Designing a minibinder for an oyster cystatin-A-like protein

The binder covers the edge of a sheet in a cystatin-A-like protein from oysters (Ostreidae), together with the sheet's neighboring face and part of a helix. It is an 88-residue minibinder that lays one strand along that edge and its third helix across the face.

Target: MVEVLQRDIKRKLPNGYYAGKPLPQFDAISFRTQVDFGMNYFIKVKTAPEMYIHVKIHRDRSHVARVRGVQVDKTLTEPIQAF

Starting binder: MEEEEEEEEELEELAKEMIEELKEKLKNVGGISKEEAEKIVRREIEAIKNGEDFDLEVDPEDPEASELMWILIGFAKKYDTKLLEILQ

Co-folded model of the target and the binder:
């Protein structure tokens, strides 16, 4: 389950992210949940030294979870904001 | 009247299940005490009850922190729907 989620997130990264090379890491640093007709999950992920992304996942009431979006070029200290 | 008592009993039973599963899932990544697990579970339940955000952070310098966090995300996904069913 976790491996499928990480794969789905990586597929949402823009073409050419990290020069198209394999990511050296994929570390979840923080996450935030939000009730919104089901659940939203926002995750800060470290993909390389000093490189972070924010990920939005929505799980609807039918238990299907989908990656809704990825914001690139985030910083460690930048707070996760709903998107 | 009986609906409120039944809801609280159902919620308490689910909370006990959540505590035990969290301990089990984290045993291979440093483990977690029952007290720590209960704290996390009760915070999540209260957040959903009140329509509030629930946050967790780990030390980005800790090499095991990522595996811990990914496990916690999967755990939250599993139980959030069950909690919403009880609280709705």
């Amino acid at each position: 389950m976790v491996e499928v989620l990480q794969r789905d997130i990586k597929r949402k990264l823009p073409n050419g992210y990290y020069a198209g090379k394999p990511l050296p890491q994929f570390d979840a640093i923080s996450f935030r949940t939000q009730v919104d007709f089901g659940m939203n999950y926002f995750i800060k992920v470290k993909t390389a030294p000093e490189m972070y992304i924010h990920v939005k996942i929505h799980r609807d009431r039918s238990h299907v979870a989908r990656v809704r979006g990825v914001q690139v070029d985030k910083t460690l200290t930048e707070p996760i904001q709903a998107f | 009247m009986e609906e409120e008592e039944e809801e609280e009993e159902e919620l308490e039973e689910l909370a006990k299940e959540m505590i035990e599963e969290l301990k089990e899932k984290l045993k291979n990544v440093g483990g977690i005490s029952k007290e720590e697990a209960e704290k996390i579970v009760r915070r999540e339940i209260e957040a959903i009850k009140n329509g509030e955000d629930f946050d967790l952070e780990v030390d980005p310098e800790d090499p095991e922190a990522s595996e811990l966090m990914w496990i916690l995300i999967g755990f939250a996904k599993k139980y959030d729907t069950k909690l919403l069913e009880i609280l709705q």

All structures and outcomes here come from computation, and none from an assay. Mutations are always in the binder, and each variant is compared with the working design, the best one so far.

1. Q: Binder E57, on the strand, rests against target S30, while S66, on the third helix, hydrogen-bonds to target D27 and the A28 backbone. What does E57A/S66F do? A: The pair is expected to hurt, and no reliable bound arrangement emerges. Phenylalanine removes a hydroxyl and adds bulk, a plausible cause, but neither mutation is tested alone.

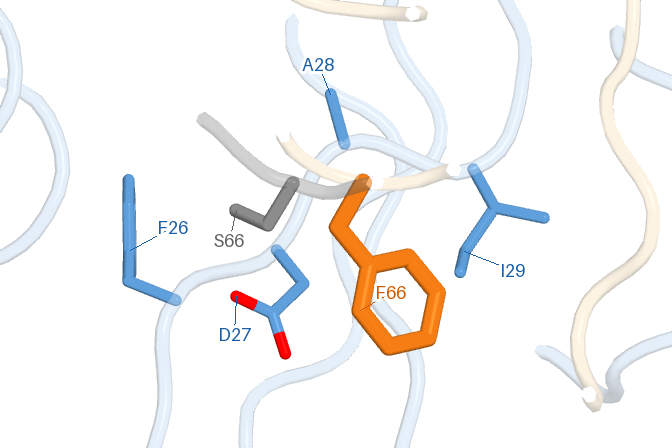
S66F beside target D27 and A28, with the old side chain gray, the new one orange and target residues blue. Each close-up shows one of several predicted models, with close polar atoms joined by dashes; the text counts only contacts that most of the models share.

2. Q: Binder L56 pairs its backbone with target F31 and packs against it. How does L56N fare? A: It is computed to be unfavorable, leaving the binder's placement uncertain. Asparagine can still form backbone hydrogen bonds, so the likely problem is a polar side chain in a hydrophobic setting.

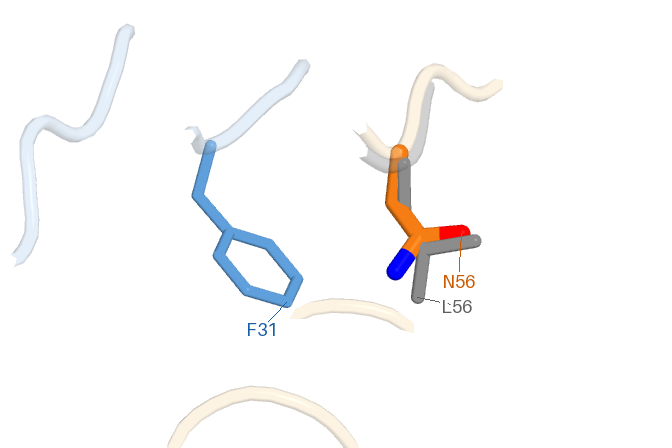
L56N beside target F31.

3. Q: Binder D80, on the third helix, touches target M39 and hydrogen-bonds to Y41. What follows from D80G? A: The computed effect is neutral, and the working design stays. Glycine only grazes those residues, while binder T81 gains packing against target R59. The aspartate's hydrogen bond seems dispensable here.

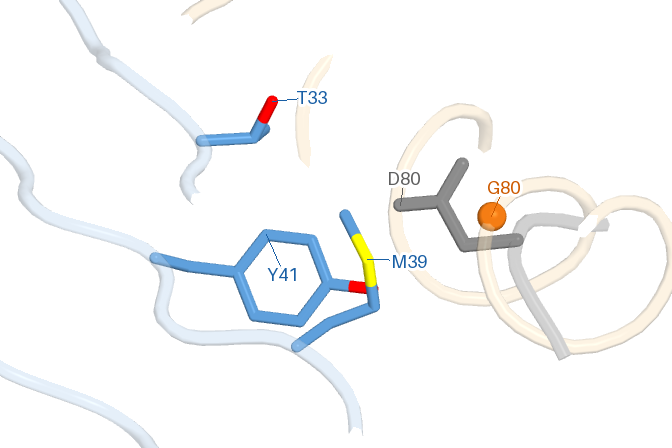
D80G near target M39 and Y41.

4. Q: Binder W70 contacts target V2, L5, Q6, I9, F26, A28 and V45, and hydrogen-bonds to the F26 backbone. What about W70F? A: This is expected to hurt, and the complex is no longer predicted with confidence. The smaller ring probably fills less of the pocket between target helix and sheet, and it has no NH to donate.

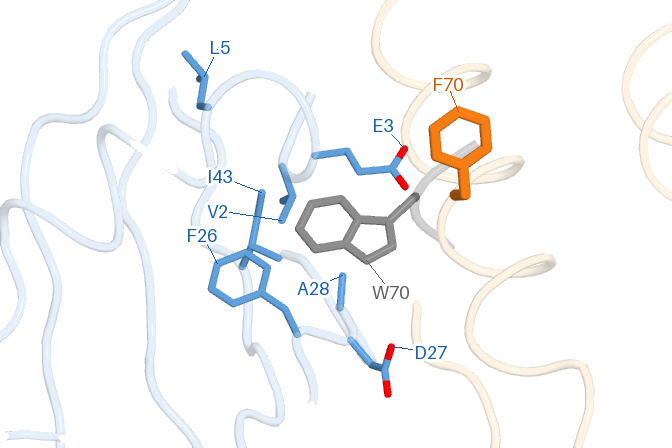
W70F among target V2, L5, F26 and A28.

5. Q: Binder P60, in the loop after the strand, lies against target I29. How does P60F compare? A: The computed effect is unfavorable, with no dependable binding position. The loop may need proline's rigidity, or may lack room for an aromatic ring.

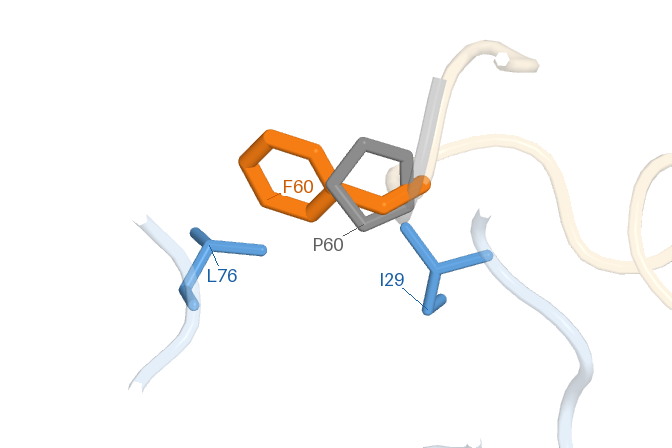
P60F near target I29 and L76.

6. Q: Binder T81, late in the third helix, hydrogen-bonds to target R59 and touches H63. What does T81R bring? A: It is expected to help and joins the working design. Arginine packs against R59 in place of those contacts, which does not clearly explain the gain. Its longer reach or greater helix propensity may contribute.

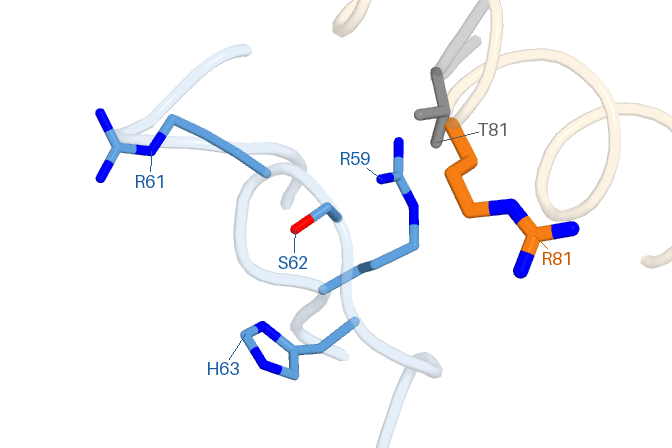
T81R near target R59 and H63.

7. Q: Binder E85, near the end of that helix, has no lasting contact with the target. Does E85D matter? A: Little change is expected, so it is not kept. Aspartate also stays out of contact and preserves the charge, though binder W70 loses touch with target L5.

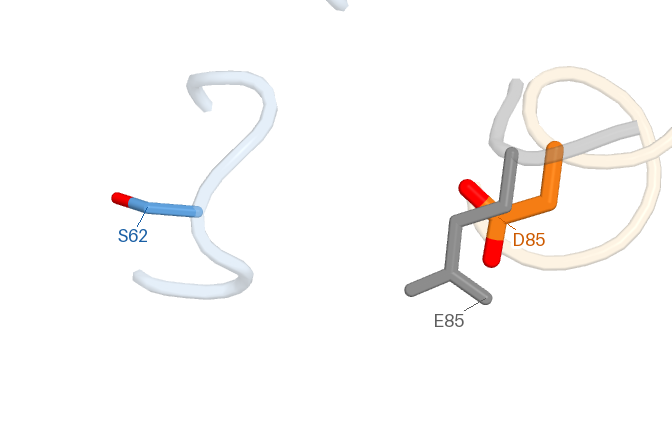
E85D near target S62.

8. Q: Binder L56 pairs with the backbone of target F31, and E57 touches target S30. What happens with L56N/E57D? A: The pair is computed to be strongly unfavorable, and no trustworthy complex forms. L56N is already unfavorable alone, and two neighboring residues with low strand propensity may further unsettle the pairing.

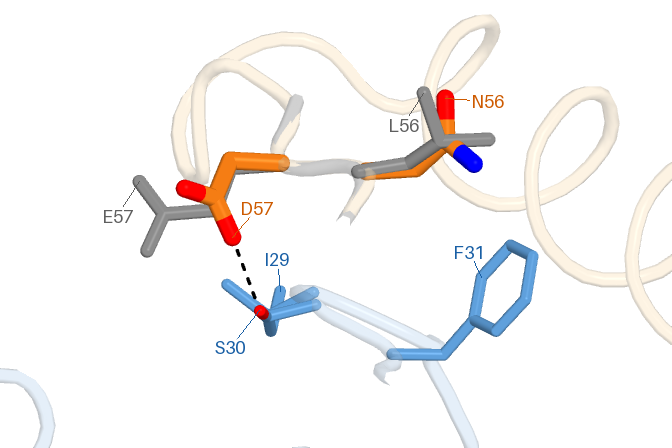
L56N/E57D beside target I29, S30 and F31.

9. Q: Binder M69, on the third helix, lies over target A28, S30 and F31. What is the effect of M69F? A: It is expected to hurt badly, and the binder finds no convincing placement. A rigid ring probably cannot fit where flexible methionine bends against the sheet.

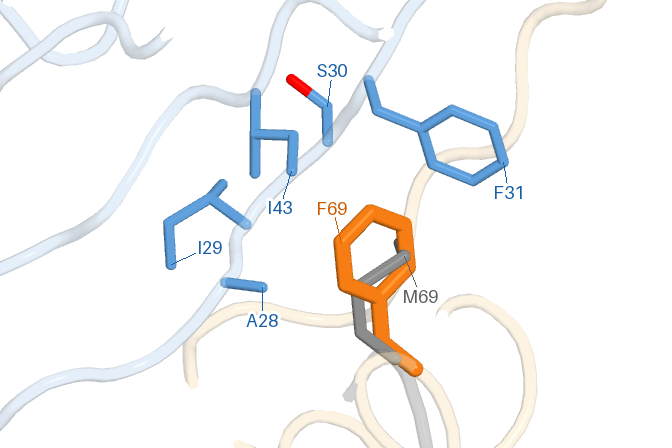
M69F near target A28, S30 and F31.

10. Q: Binder K77, on the same helix, packs against target Y41 and A65. How does K77M fare? A: The computation finds it favorable, and it is carried forward. Methionine contacts target L5, Y41 and I57, with a backbone hydrogen bond to R59, while binder W70 loses L5. An uncharged, flexible chain likely suits this largely hydrophobic patch.

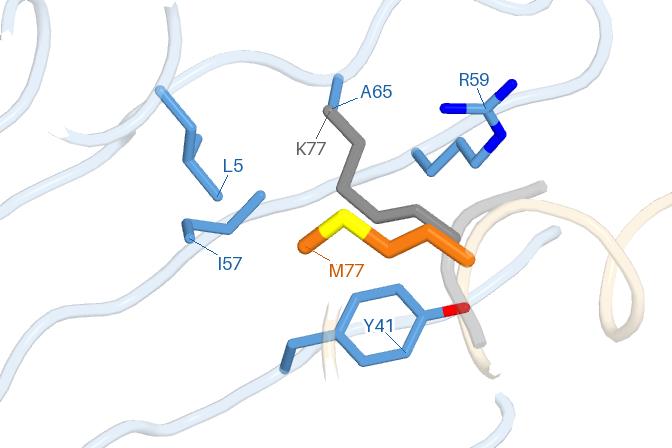
K77M among target L5, Y41, I57 and R59.

11. Q: Binder L56 pairs with and packs against target F31, next to E57 on target S30. What does L56F/E57D do? A: The pair is computed to be neutral and is left out. F56 keeps the backbone pairing but not the packing, and D57 hydrogen-bonds to S30. Set beside variants 2 and 8, this suggests that hydrophobic character matters at binder position 56.

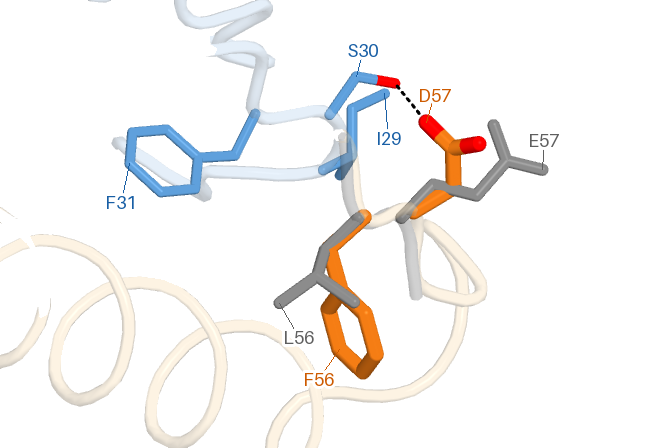
L56F/E57D beside target I29, S30 and F31.

12. Q: Binder D55, on the strand, lies against target R32. What comes of D55L? A: No real change is expected, and the working design stands. Leucine also packs against R32, although binder L56 loses its packing on target F31. A negative charge appears optional here.

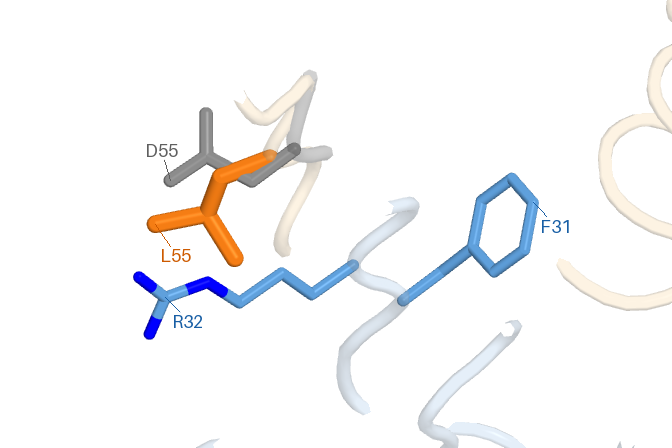
D55L beside target F31 and R32.

13. Q: Binder I73, midway along the third helix, packs against target F31 and I43. What about I73P? A: It is computed to be highly unfavorable. Proline keeps only F31, and binder D55, L56 and L84 lose packing on target R32, F31 and G38, respectively. Lacking a backbone NH, proline probably distorts the helix and shifts the wider interface.

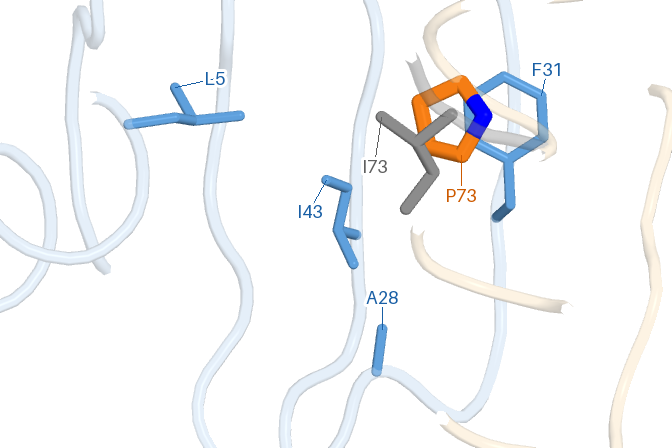
I73P near target F31 and I43.

14. Q: Binder A37, on the second helix, makes no steady target contact, and D55 touches target R32. How does A37I/D55E compare? A: The pair is expected to help, and both mutations are kept. E55 forms a salt bridge with R32, binder D53 gains target T33 and Q34, and binder L84 gains target V35. Glutamate's reach may be useful, but I37, still out of contact, could act through the binder's fold, so the credit cannot be assigned.

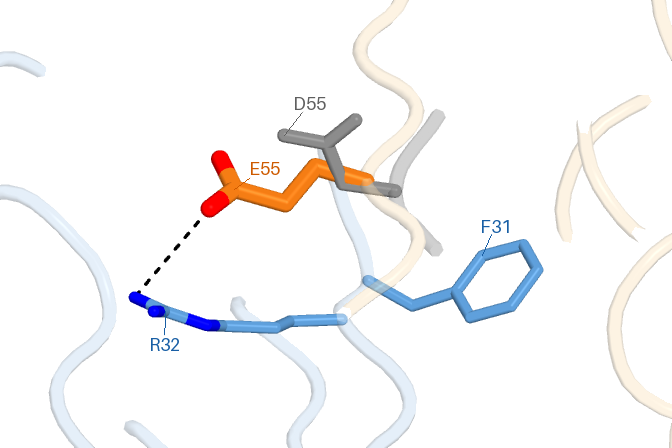
D55E beside target F31 and R32.

15. Q: Binder D80 packs against target M39 and Y41 and hydrogen-bonds to the latter. What does D80L do? A: It is expected to hurt. Leucine touches M39 and R59 but loses Y41, while binder D53 loses target Q34 and binder L84 loses target V35 and G38. Since glycine is tolerated in an earlier design, branched hydrophobic bulk is a likelier cause than the missing hydrogen bond.

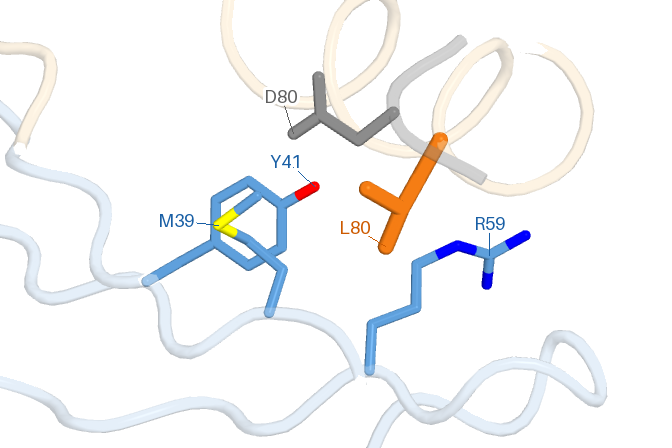
D80L among target M39, Y41 and R59.

16. Q: Binder F54 touches target F31 and T33 and pairs with the T33 backbone, while E55 forms a salt bridge with target R32. What follows from F54L/E55Y? A: The computed result is about even, so neither is kept. L54 retains T33 but not F31, and Y55 packs against S30 and R32. Binder D53, L56 and M77 each lose some packing. The surviving backbone pairing may explain the tolerance.

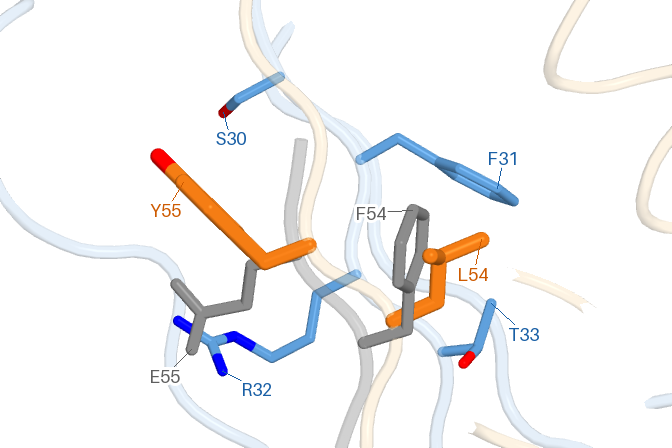
F54L/E55Y along target S30, F31, R32 and T33.

17. Q: Binder E44, on the second helix, has no persistent target contact. Does E44F make a difference? A: It is computed to be favorable and enters the working design. Phenylalanine only brushes target T33, which binder F54 stops packing against. Binder A76 and M77 gain backbone hydrogen bonds to target Y41, and A76 also packs against it. The benefit may be indirect, through a better seated third helix.

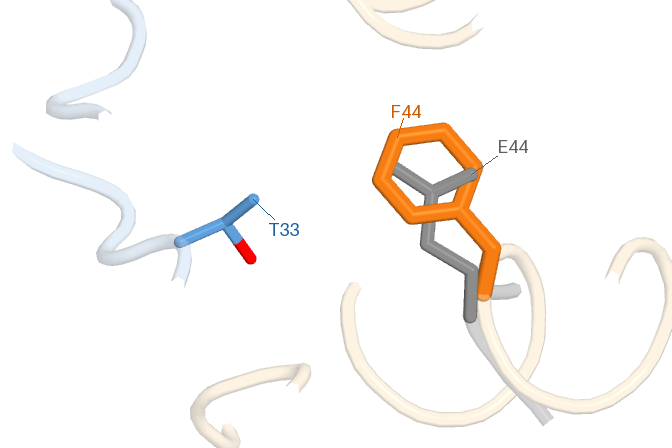
E44F near target T33.

18. Q: Binder I73 sits against target F31 and I43. How does I73M fare? A: It is expected to hurt and is not kept. Methionine touches the same two residues, so the contacts do not explain the loss. Isoleucine's compact, branched shape may simply fit better.

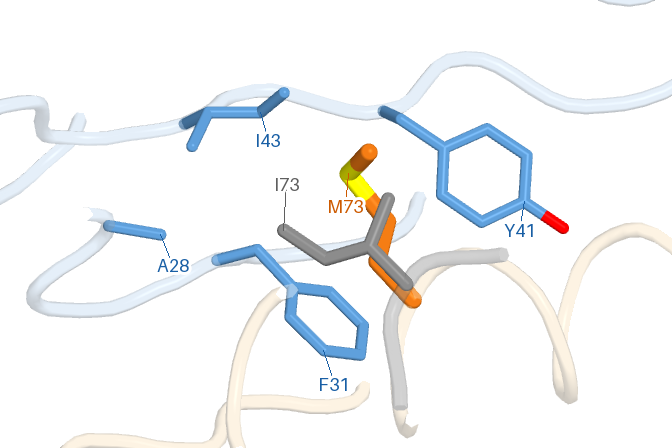
I73M near target F31 and I43.

The best design is variant 17, which carries A37I/E44F/D55E/K77M/T81R. It is computed to be far more favorable than the start, with a confidently predicted interface.

Final binder: MEEEEEEEEELEELAKEMIEELKEKLKNVGGISKEEIEKIVRRFIEAIKNGEDFELEVDPEDPEASELMWILIGFAMKYDRKLLEILQ

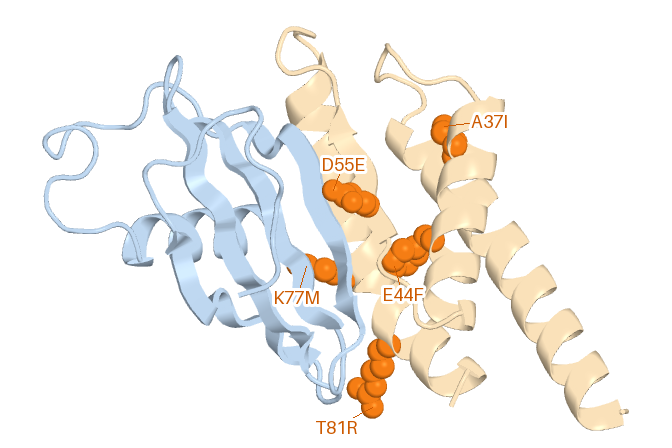
The final complex, with the target pale blue, the binder pale orange and side chains that differ from the start as orange spheres.

Along the target's sheet edge, the predictions favor a binder strand that pairs through positions 54, 56 and 58 with target T33, F31 and I29. They favor a hydrophobic residue at binder 56 and proline at 60. Binder 55, facing target R32, accepts varied side chains, with glutamate in the best design.

On the binder's third helix, they favor tryptophan at 70 for the pocket by target F26, methionine at 69 and isoleucine at 73 over target F31, and methionine at 77 against target L5, Y41 and I57. Arginine suits binder 81, near target R59 and H63, and aspartate or glycine suits 80. Phenylalanine at binder 44 is also favored, despite little direct contact.

The predictions argue against asparagine at binder 56, phenylalanine at 60, 69 or 70, proline or methionine at 73, and leucine at 80. Binder S66 is best left facing target D27, though it is changed only as part of a pair.